The surface covered by the binder ran across several loops, the edge of a strand and a short helix, mixing acidic and basic side chains with exposed backbone and a small nonpolar patch. It belonged to the target, an archaeal exosome subunit.

Target sequence: MQATFHWLRIETFIYATEKEDLVRETFANLVGTDEFDTEVSEGEHGNRMLILQRMATKQKDMNLVFSNLGKDLLEQLVDDVDNRIDDDCVFYTRLDKQKAVCGEYAVAHHGDVISITGKVASNPAKKEVAVKNFTAFIDSLLSPQTRQ

The starting design was a helical minibinder of 71 residues: DLVEELLSQYERAGDSAEKFPLINLEPEEVPEFRRIMKIPDEKERRKELKKFFKRAAKRIEREEKAKKKRR

The predicted pose of the binder on its target:
């Protein structure tokens, strides 16, 4: 069976001024594992920057990420889904990293974020099919009798 | 430049600026940060904030040197 996404990528940055262990813990809690990649880079002010990345390809791992977001945020994503899936069937949203450190998941409008991006599996590969499939996926997570 | 990074992180926090200290500051630094945020005059507040961030940047520099020494 085809997973909801061909791939789901979760990514955030750790800036030089930030408590690395705290951001790593926050990221691990969201993605459900400490098995994620770290890349060293340089930020716009010339300081060390780390890029944390998780690539999920199995349905179980995708379920975990979205289930962690909570009911209110999941409903918000569905209500706004037409703005969050592009014509290439790519879903994207950004979460407020500062709030996530405190255990609160909320959509960020800009600034310091955790990015969630995923290529929604659709046949045919059209935005309206991807929207339908994403919505069905979220609805299944919101079901009170979800067996997953 | 760590002072510029701290200023950028403060601005990136946006609506979550009250959470800025959790990620970026030590517990001992938080009371002074909060005092500065209560300064009503924007010009004076920014002046005090830059001074405060210079001190925080020096702490971060010392921490980074200590980490490299252990490596």
């Amino acid at each position: 069976m085809q997973a909801t996404f061909h791939w789901l990528r979760i990514e955030t940055f750790i800036y030089a001024t930030e408590k690395e262990d705290l951001v790593r813990e926050t990221f691990a809690n969201l993605v459900g594992t400490d098995e994620f990649d770290t890349e060293v880079s340089e930020g716009e002010h010339g300081n060390r920057m780390l890029i944390l990345q998780r690539m999920a390809t199995k349905q179980k791992d995708m379920n975990l990420v979205f289930s962690n977001l909570g009911k209110d945020l999941l409903e918000q994503l569905v209500d706004d889904v037409d703005n969050r899936i592009d014509d290439d069937c790519v879903f994207y949203t950004r979460l407020d990293k500062q709030k996530a450190v405190c255990g609160e998941y909320a959509v960020a409008h800009h600034g310091d974020v955790i990015s969630i991006t995923g290529k929604v599996a659709s046949n045919p590969a059209k935005k309206e099919v991807a929207v339908k499939n994403f919505t069905a996926f979220i609805d299944s997570l919101l079901s009170p009798q979800t067996r997953q | 430049d760590l002072v510029e990074e701290l200023l950028s992180q403060y601005e990136r926090a946006g609506d979550s600026a009250e959470k800025f200290p959790l990620i970026n500051l030590e517990p001992e630094e938080v009371p002074e940060f909060r005092r500065i945020m209560k300064i009503p005059d924007e010009k004076e507040r920014r002046k005090e904030l830059k001074k405060f961030f210079k001190r925080a940047a020096k702490r971060i520099e010392r921490e980074e040197k200590a980490k490299k020494k252990r490596r």

Its first helix lay against target Y15, T17, E44, H45 and N47, and its second against target E18, K19 and the helix carrying Q98 to C102. All structures here were computed, so every effect on binding is a prediction, not a measurement. Each design was made from the best one so far, called the parent, and compared with it.

Per the model, binding moved downward after S16Q/I23Y. In the parent, binder S16 hydrogen-bonded to target D96, and binder I23 rested against target E18, Q98 and V101. The larger replacements may have crowded this region, but the mutant could not be placed reliably, and neither mutation could be singled out.

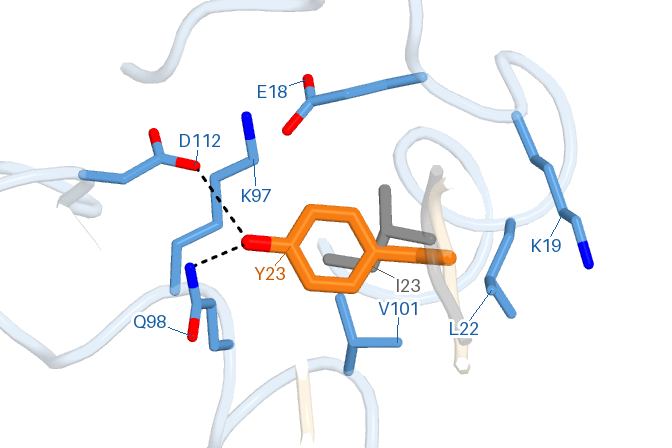
Binder I23Y near target E18, Q98 and V101, with the old side chain gray, the new one orange and target residues blue. The close-ups each come from a single predicted structure, whose polar contacts are dashed; the description keeps to bonds found in a majority of the models.

D1L on the binder brought predicted binding down. Leucine kept a backbone hydrogen bond to target N47 but lost the one to the backbone of target H45. Aspartate often stabilizes the start of a helix, so it may have held the terminus in position for that bond.

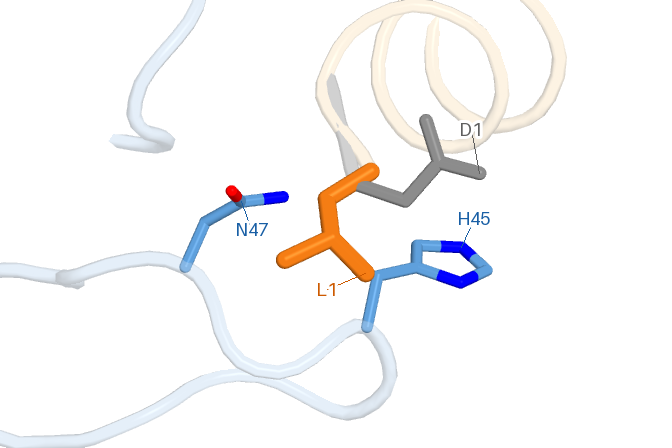
Binder D1L beside target H45 and N47.

E4S/E5F/Q9L was predicted to be a large setback. In the parent, binder E4 touched target H45, binder E5 hydrogen-bonded to target N47, and binder Q9 to target E18 and D112. Phenylalanine and leucine side chains cannot make such bonds, a plausible cost, although no dependable complex emerged to confirm it.

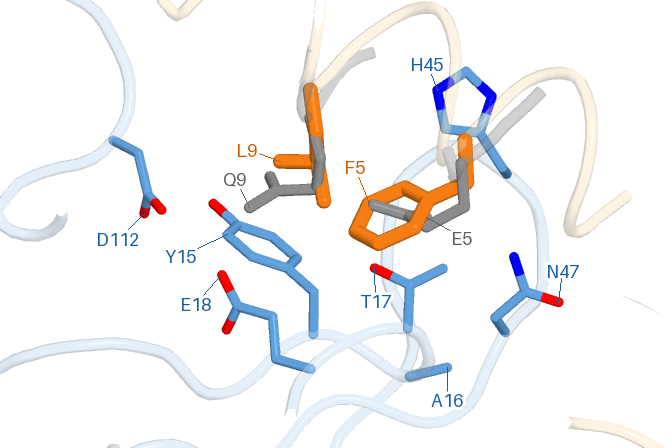
Binder E5F/Q9L laid onto the parent's pose, near target Y15, T17, E18, N47 and D112.

Applied to the parent, E4N/Q9V/R12V disfavored predicted binding. Besides altering binder E4 and Q9, it removed binder R12, which had formed a salt bridge with target E44. The new placement was uncertain, but valine is short, nonpolar and a poor helix former, and may have suited neither site.

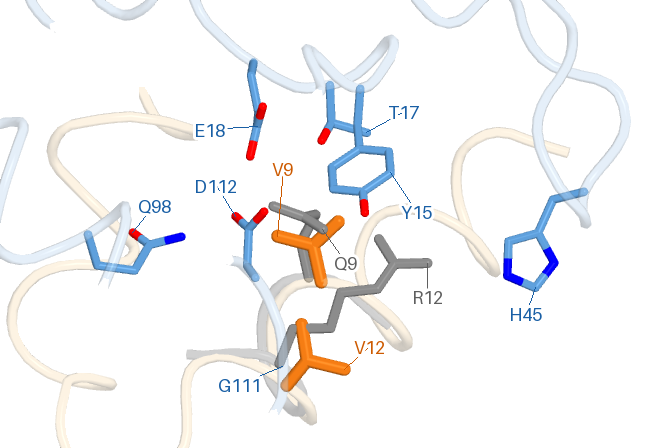
Binder Q9V/R12V near target Y15, E18, G111 and D112.

Modelled binding fell relative to the parent after R12P. Arginine had reached target Y15, E44, G111 and D112, whereas proline made no lasting contact, and binder E4 and S8 stopped packing against target H45. Proline lacks the amide hydrogen that a helix needs, so the damage probably extended to the binder's backbone.

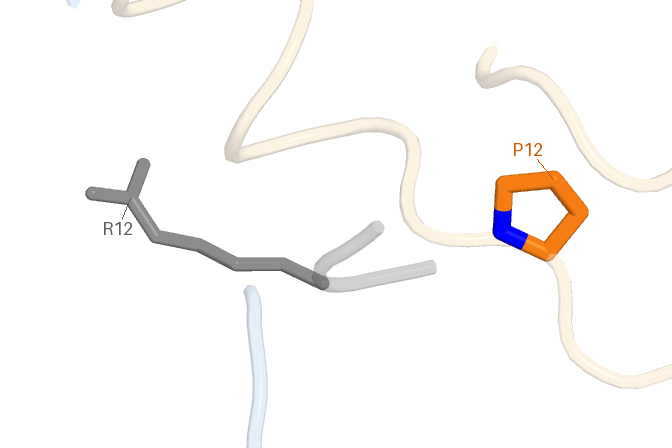
Binder R12P, with the parent laid onto the new pose and no target residue close enough to draw.

With D1N/E4S/P21R on the binder, predicted binding was down. Binder N1 only grazed target H45 and N47, and binder S4 made no stable contact. Binder R21 gained a backbone hydrogen bond to target K19, which proline had merely brushed, but the binder shifted and its R12 lost the salt bridge to target E44. The losses along the first helix apparently outweighed the gains.

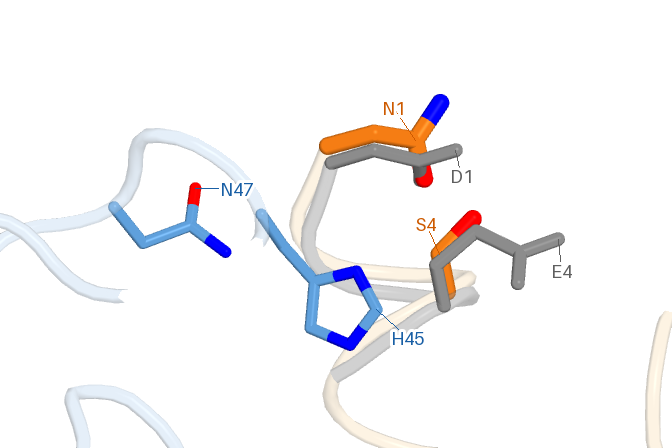
Binder D1N/E4S beside target H45 and N47.

K19Y was a predicted improvement, and this design became the parent. Like the lysine before it, binder Y19 lay against target Q98, K99 and C102, and it added a hydrogen bond to target E104. The gain could have come from that bond or from removing a positive charge beside target K99.

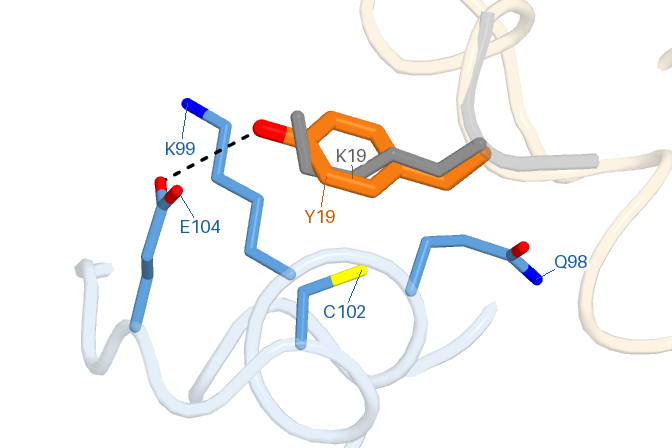
Binder K19Y among target Q98, K99, C102 and E104.

Applied to this new parent, E5V/N24T weakened modelled binding. Binder V5 still touched target N47 and binder T24 still touched target T17, but the hydrogen bond at each site was gone. Binder D1 also lost its bond to target N47, and binder S8 let go of target H45. Short, branched side chains seemed poor substitutes for the original polar contacts, though the blame could not be divided between them.

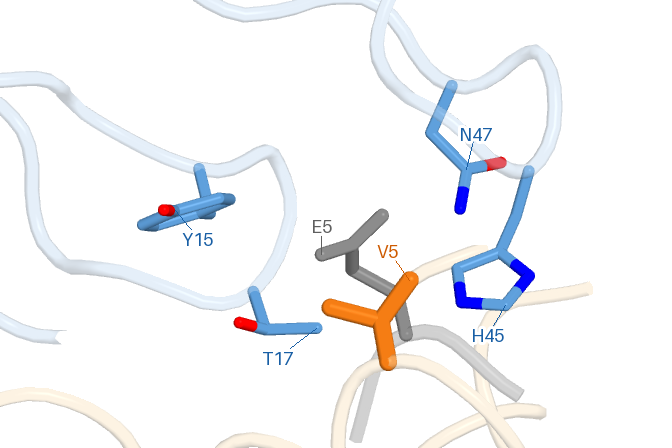
Binder E5V near target Y15, T17, H45 and N47.

Per the model, binding moved neither up nor down after Y19A. Alanine touched only target Q98, and binder Q9 lost its hydrogen bonds to target E18 and D112. Since the ring and its bond to target E104 appeared dispensable, the earlier gain probably owed more to removing lysine. The parent kept Y19.

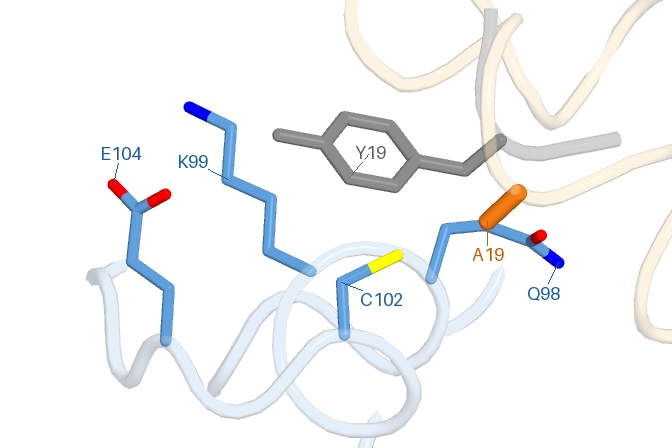
Binder Y19A among target Q98, K99, C102 and E104.

E5Q/S16Y on the binder took predicted binding below the parent's. Binder Q5 stayed against target Y15, T17 and H45 but made no hydrogen bond to N47. Binder Y16 gave up serine's bond to target D96 without finding another partner, and binder E4 and S8 came away from target H45. A few new contacts elsewhere apparently did not make up for these losses.

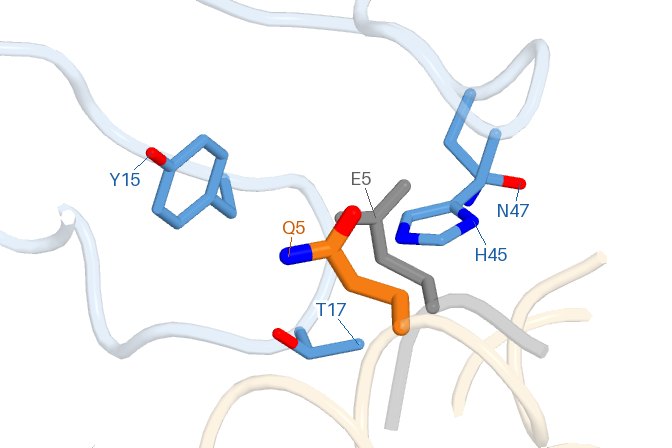
Binder E5Q near target Y15, T17, H45 and N47.

L2G was likely a large setback, according to the model. Leucine had only skimmed target A16, T17 and N47, so the loss of its own contacts hardly explained the drop. With glycine, however, binder D1 lost its bond to target N47, and binder E5 and S8 their packing against target Y15 and H45, respectively. Flexible glycine may have frayed the start of the helix, suggesting that a residue can matter by positioning its neighbors.

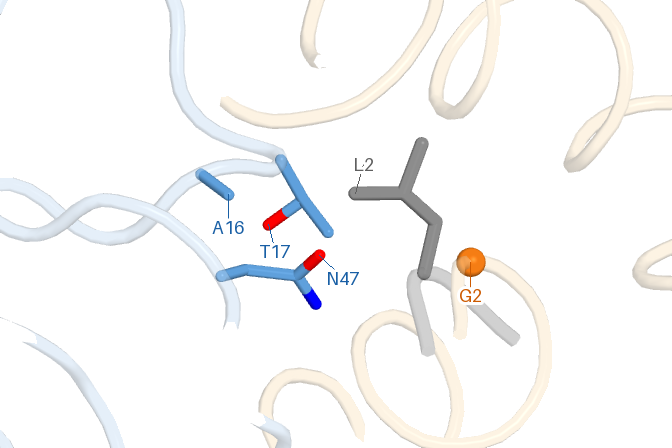
Binder L2G near target A16, T17 and N47.

Applied to the parent, L22R/I23A favored predicted binding, and both mutations were carried forward. Binder R22 kept leucine's contact with target V101 and extended to target L22 and C102, despite bringing a like charge near target K19. Binder A23 no longer reached target Q98 but still met E18 and V101, and both positions kept their backbone hydrogen bonds to target K19. Arginine's long stem may have covered the nonpolar patch better while alanine eased the fit, but neither was tested alone.

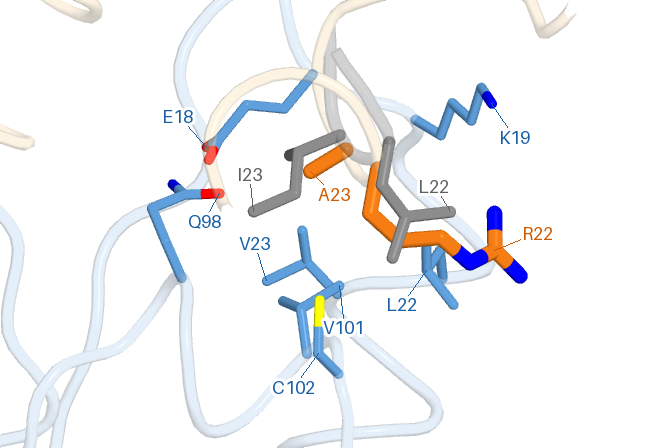
Binder L22R/I23A among target E18, K19, L22, Q98, V101 and C102.

Computed binding dropped sharply after L25Y. Binder L25 had made a backbone hydrogen bond to target K19, which tyrosine only grazed. Farther away, binder E5 lost its bond to target N47 and binder Q9 its bond to target E18, although other bonds appeared. The bulky ring may have displaced the binder's loop, since even a backbone bond depends on the side chain fitting its surroundings.

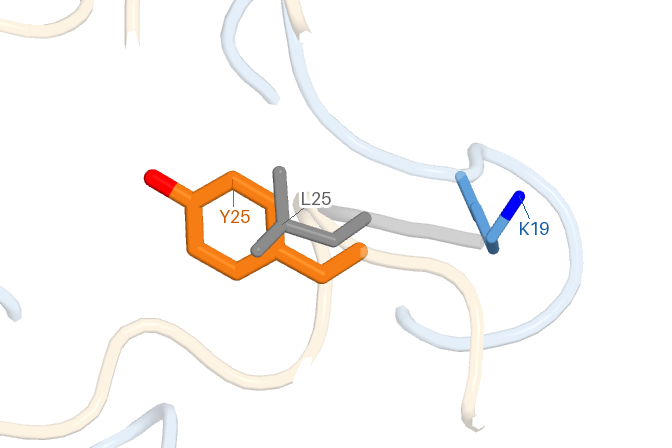
Binder L25Y beside target K19.

E64R on the binder left predicted binding flat. Binder E64 had paired with target R48 in the starting design but had no regular partner in this parent, and arginine came only lightly against target A16 and N47. The position was probably too peripheral for a charge reversal to matter, and E64 stayed.

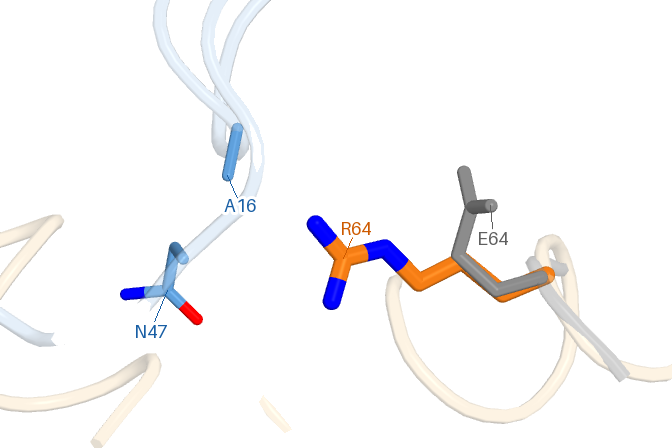
Binder E64R near target A16 and N47.

Q9R/R12Q/N24H was an improvement in the model and became the parent. Binder R9 traded glutamine's bonds to target E18 and D112 for a hydrogen bond to target Y15 and the salt bridge with E44 that binder R12 had held. Binder Q12 touched only target G111, and binder H24 lay against target T17 and E18 instead of hydrogen-bonding to T17. Position 9 may have offered a better approach to target E44, but the gain belonged to the three mutations together.

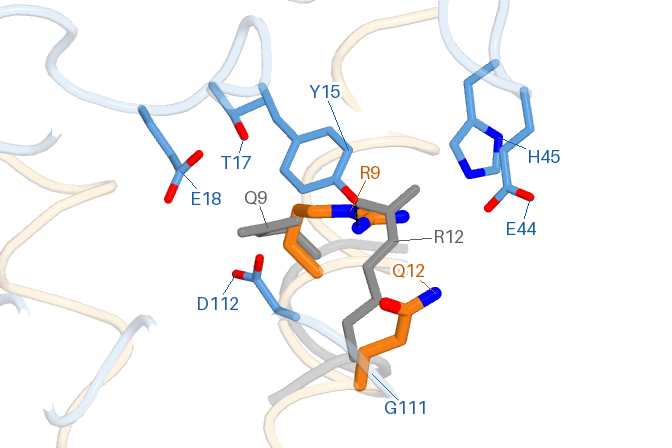
Binder Q9R/R12Q near target Y15, E18, E44, G111 and D112.

Applied to that parent, E4S was predicted to be binding-neutral and was not kept. Serine rested against target H45 as glutamate had, though binder Q12 slipped off target G111. This hinted that the two earlier designs containing E4S had suffered mainly from their other mutations.

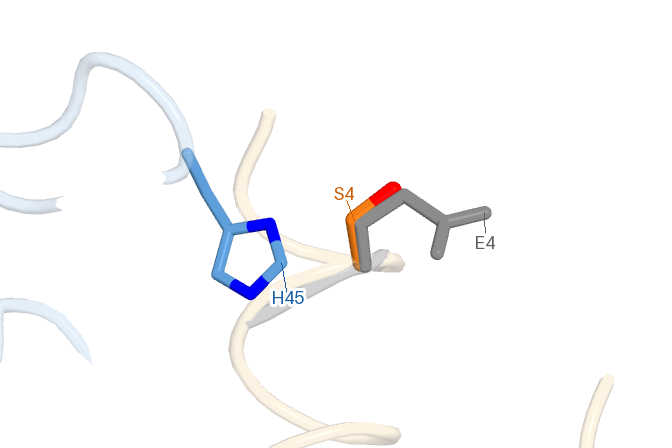
Binder E4S beside target H45.

Per the model, binding declined after E5Q/R22K/E26M. This time binder Q5 kept the hydrogen bond to target N47. Binder K22 retained arginine's packing and backbone bond, and binder M26, like glutamate, merely brushed target K19. Binder R9 gained a salt bridge with target D112, while binder S8 lost its hold on target H45. That loss may have contributed, but the contacts gave no clear explanation.

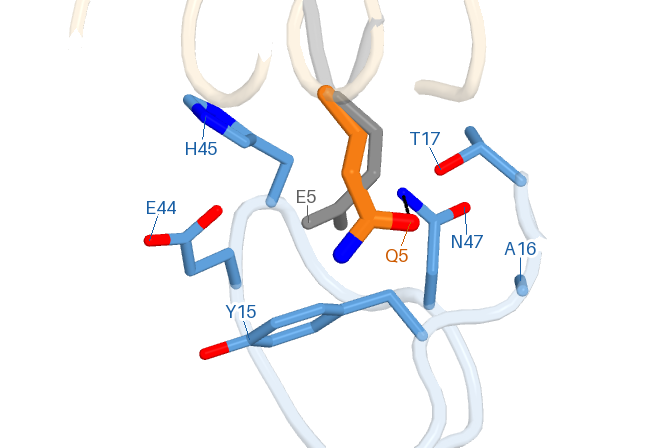
Binder E5Q near target Y15, T17, E44, H45 and N47.

With Q12R on the binder, predicted binding stayed level, and the parent kept Q12. Packing against target G111 gave way to a hydrogen bond between the two backbones. The restored arginine did not recover its salt bridge with target E44, perhaps because binder R9 now filled that role.

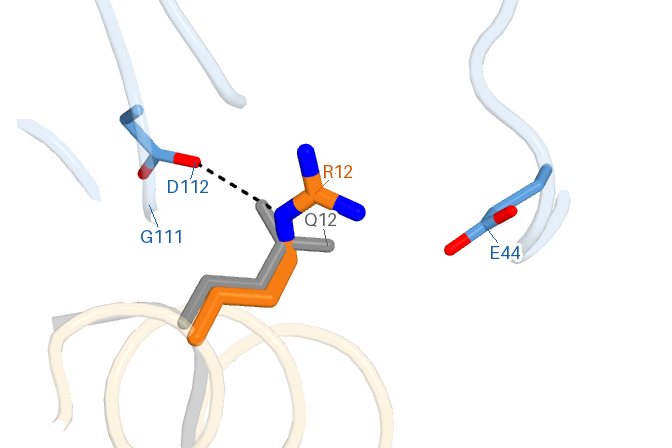
Binder Q12R near target E44, G111 and D112.

L6T was predicted to be a large setback. Leucine had sat against target T17, which threonine scarcely reached, and binder E4 and S8 lost their contacts with target H45. New contacts from binder L2 and Y19 did not compensate. Shorter and less suited to a helix, threonine probably unsettled the seating of the first helix.

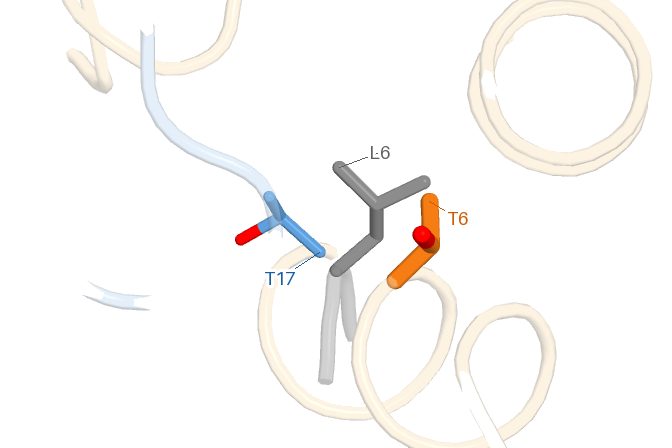
Binder L6T beside target T17.

The best design overall carried Q9R/R12Q/K19Y/L22R/I23A/N24H. It was predicted to bind far better than the starting design, and its interface was modelled with confidence.

Final sequence: DLVEELLSRYEQAGDSAEYFPRAHLEPEEVPEFRRIMKIPDEKERRKELKKFFKRAAKRIEREEKAKKKRR

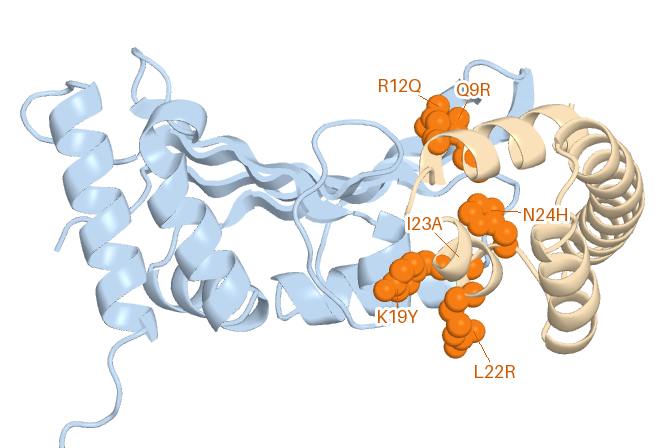
The whole final complex, with the target pale blue, the binder pale orange and side chains that differ from the start as orange spheres.

For this target, the predictions favored a well-formed first helix seated on target T17, H45 and N47. On the binder, that meant aspartate at position 1, leucines at 2 and 6, glutamate at 5 and serine at 8, whose contact with target H45 faded in many weaker designs. They also favored an arginine reaching target E44, supplied by binder R9 in the company of Q12 and H24, with no evident benefit from a second arginine at 12.

Around the binder's second helix, the predictions favored backbone hydrogen bonds from positions 22, 23 and 25 to target K19, with a long arginine at 22, a small alanine at 23 and leucine at 25. An uncharged residue appeared to suit binder position 19, and serine at 16 maintained the bond to target D96. Binder positions 4 and 64 tolerated the single mutations tried. The changes to avoid were glycine, proline or threonine at the tested sites in the first helix and tyrosine at 25, and, less certainly because they came with other mutations, nonpolar residues at 5 and 9 and bulky rings at 16 and 23.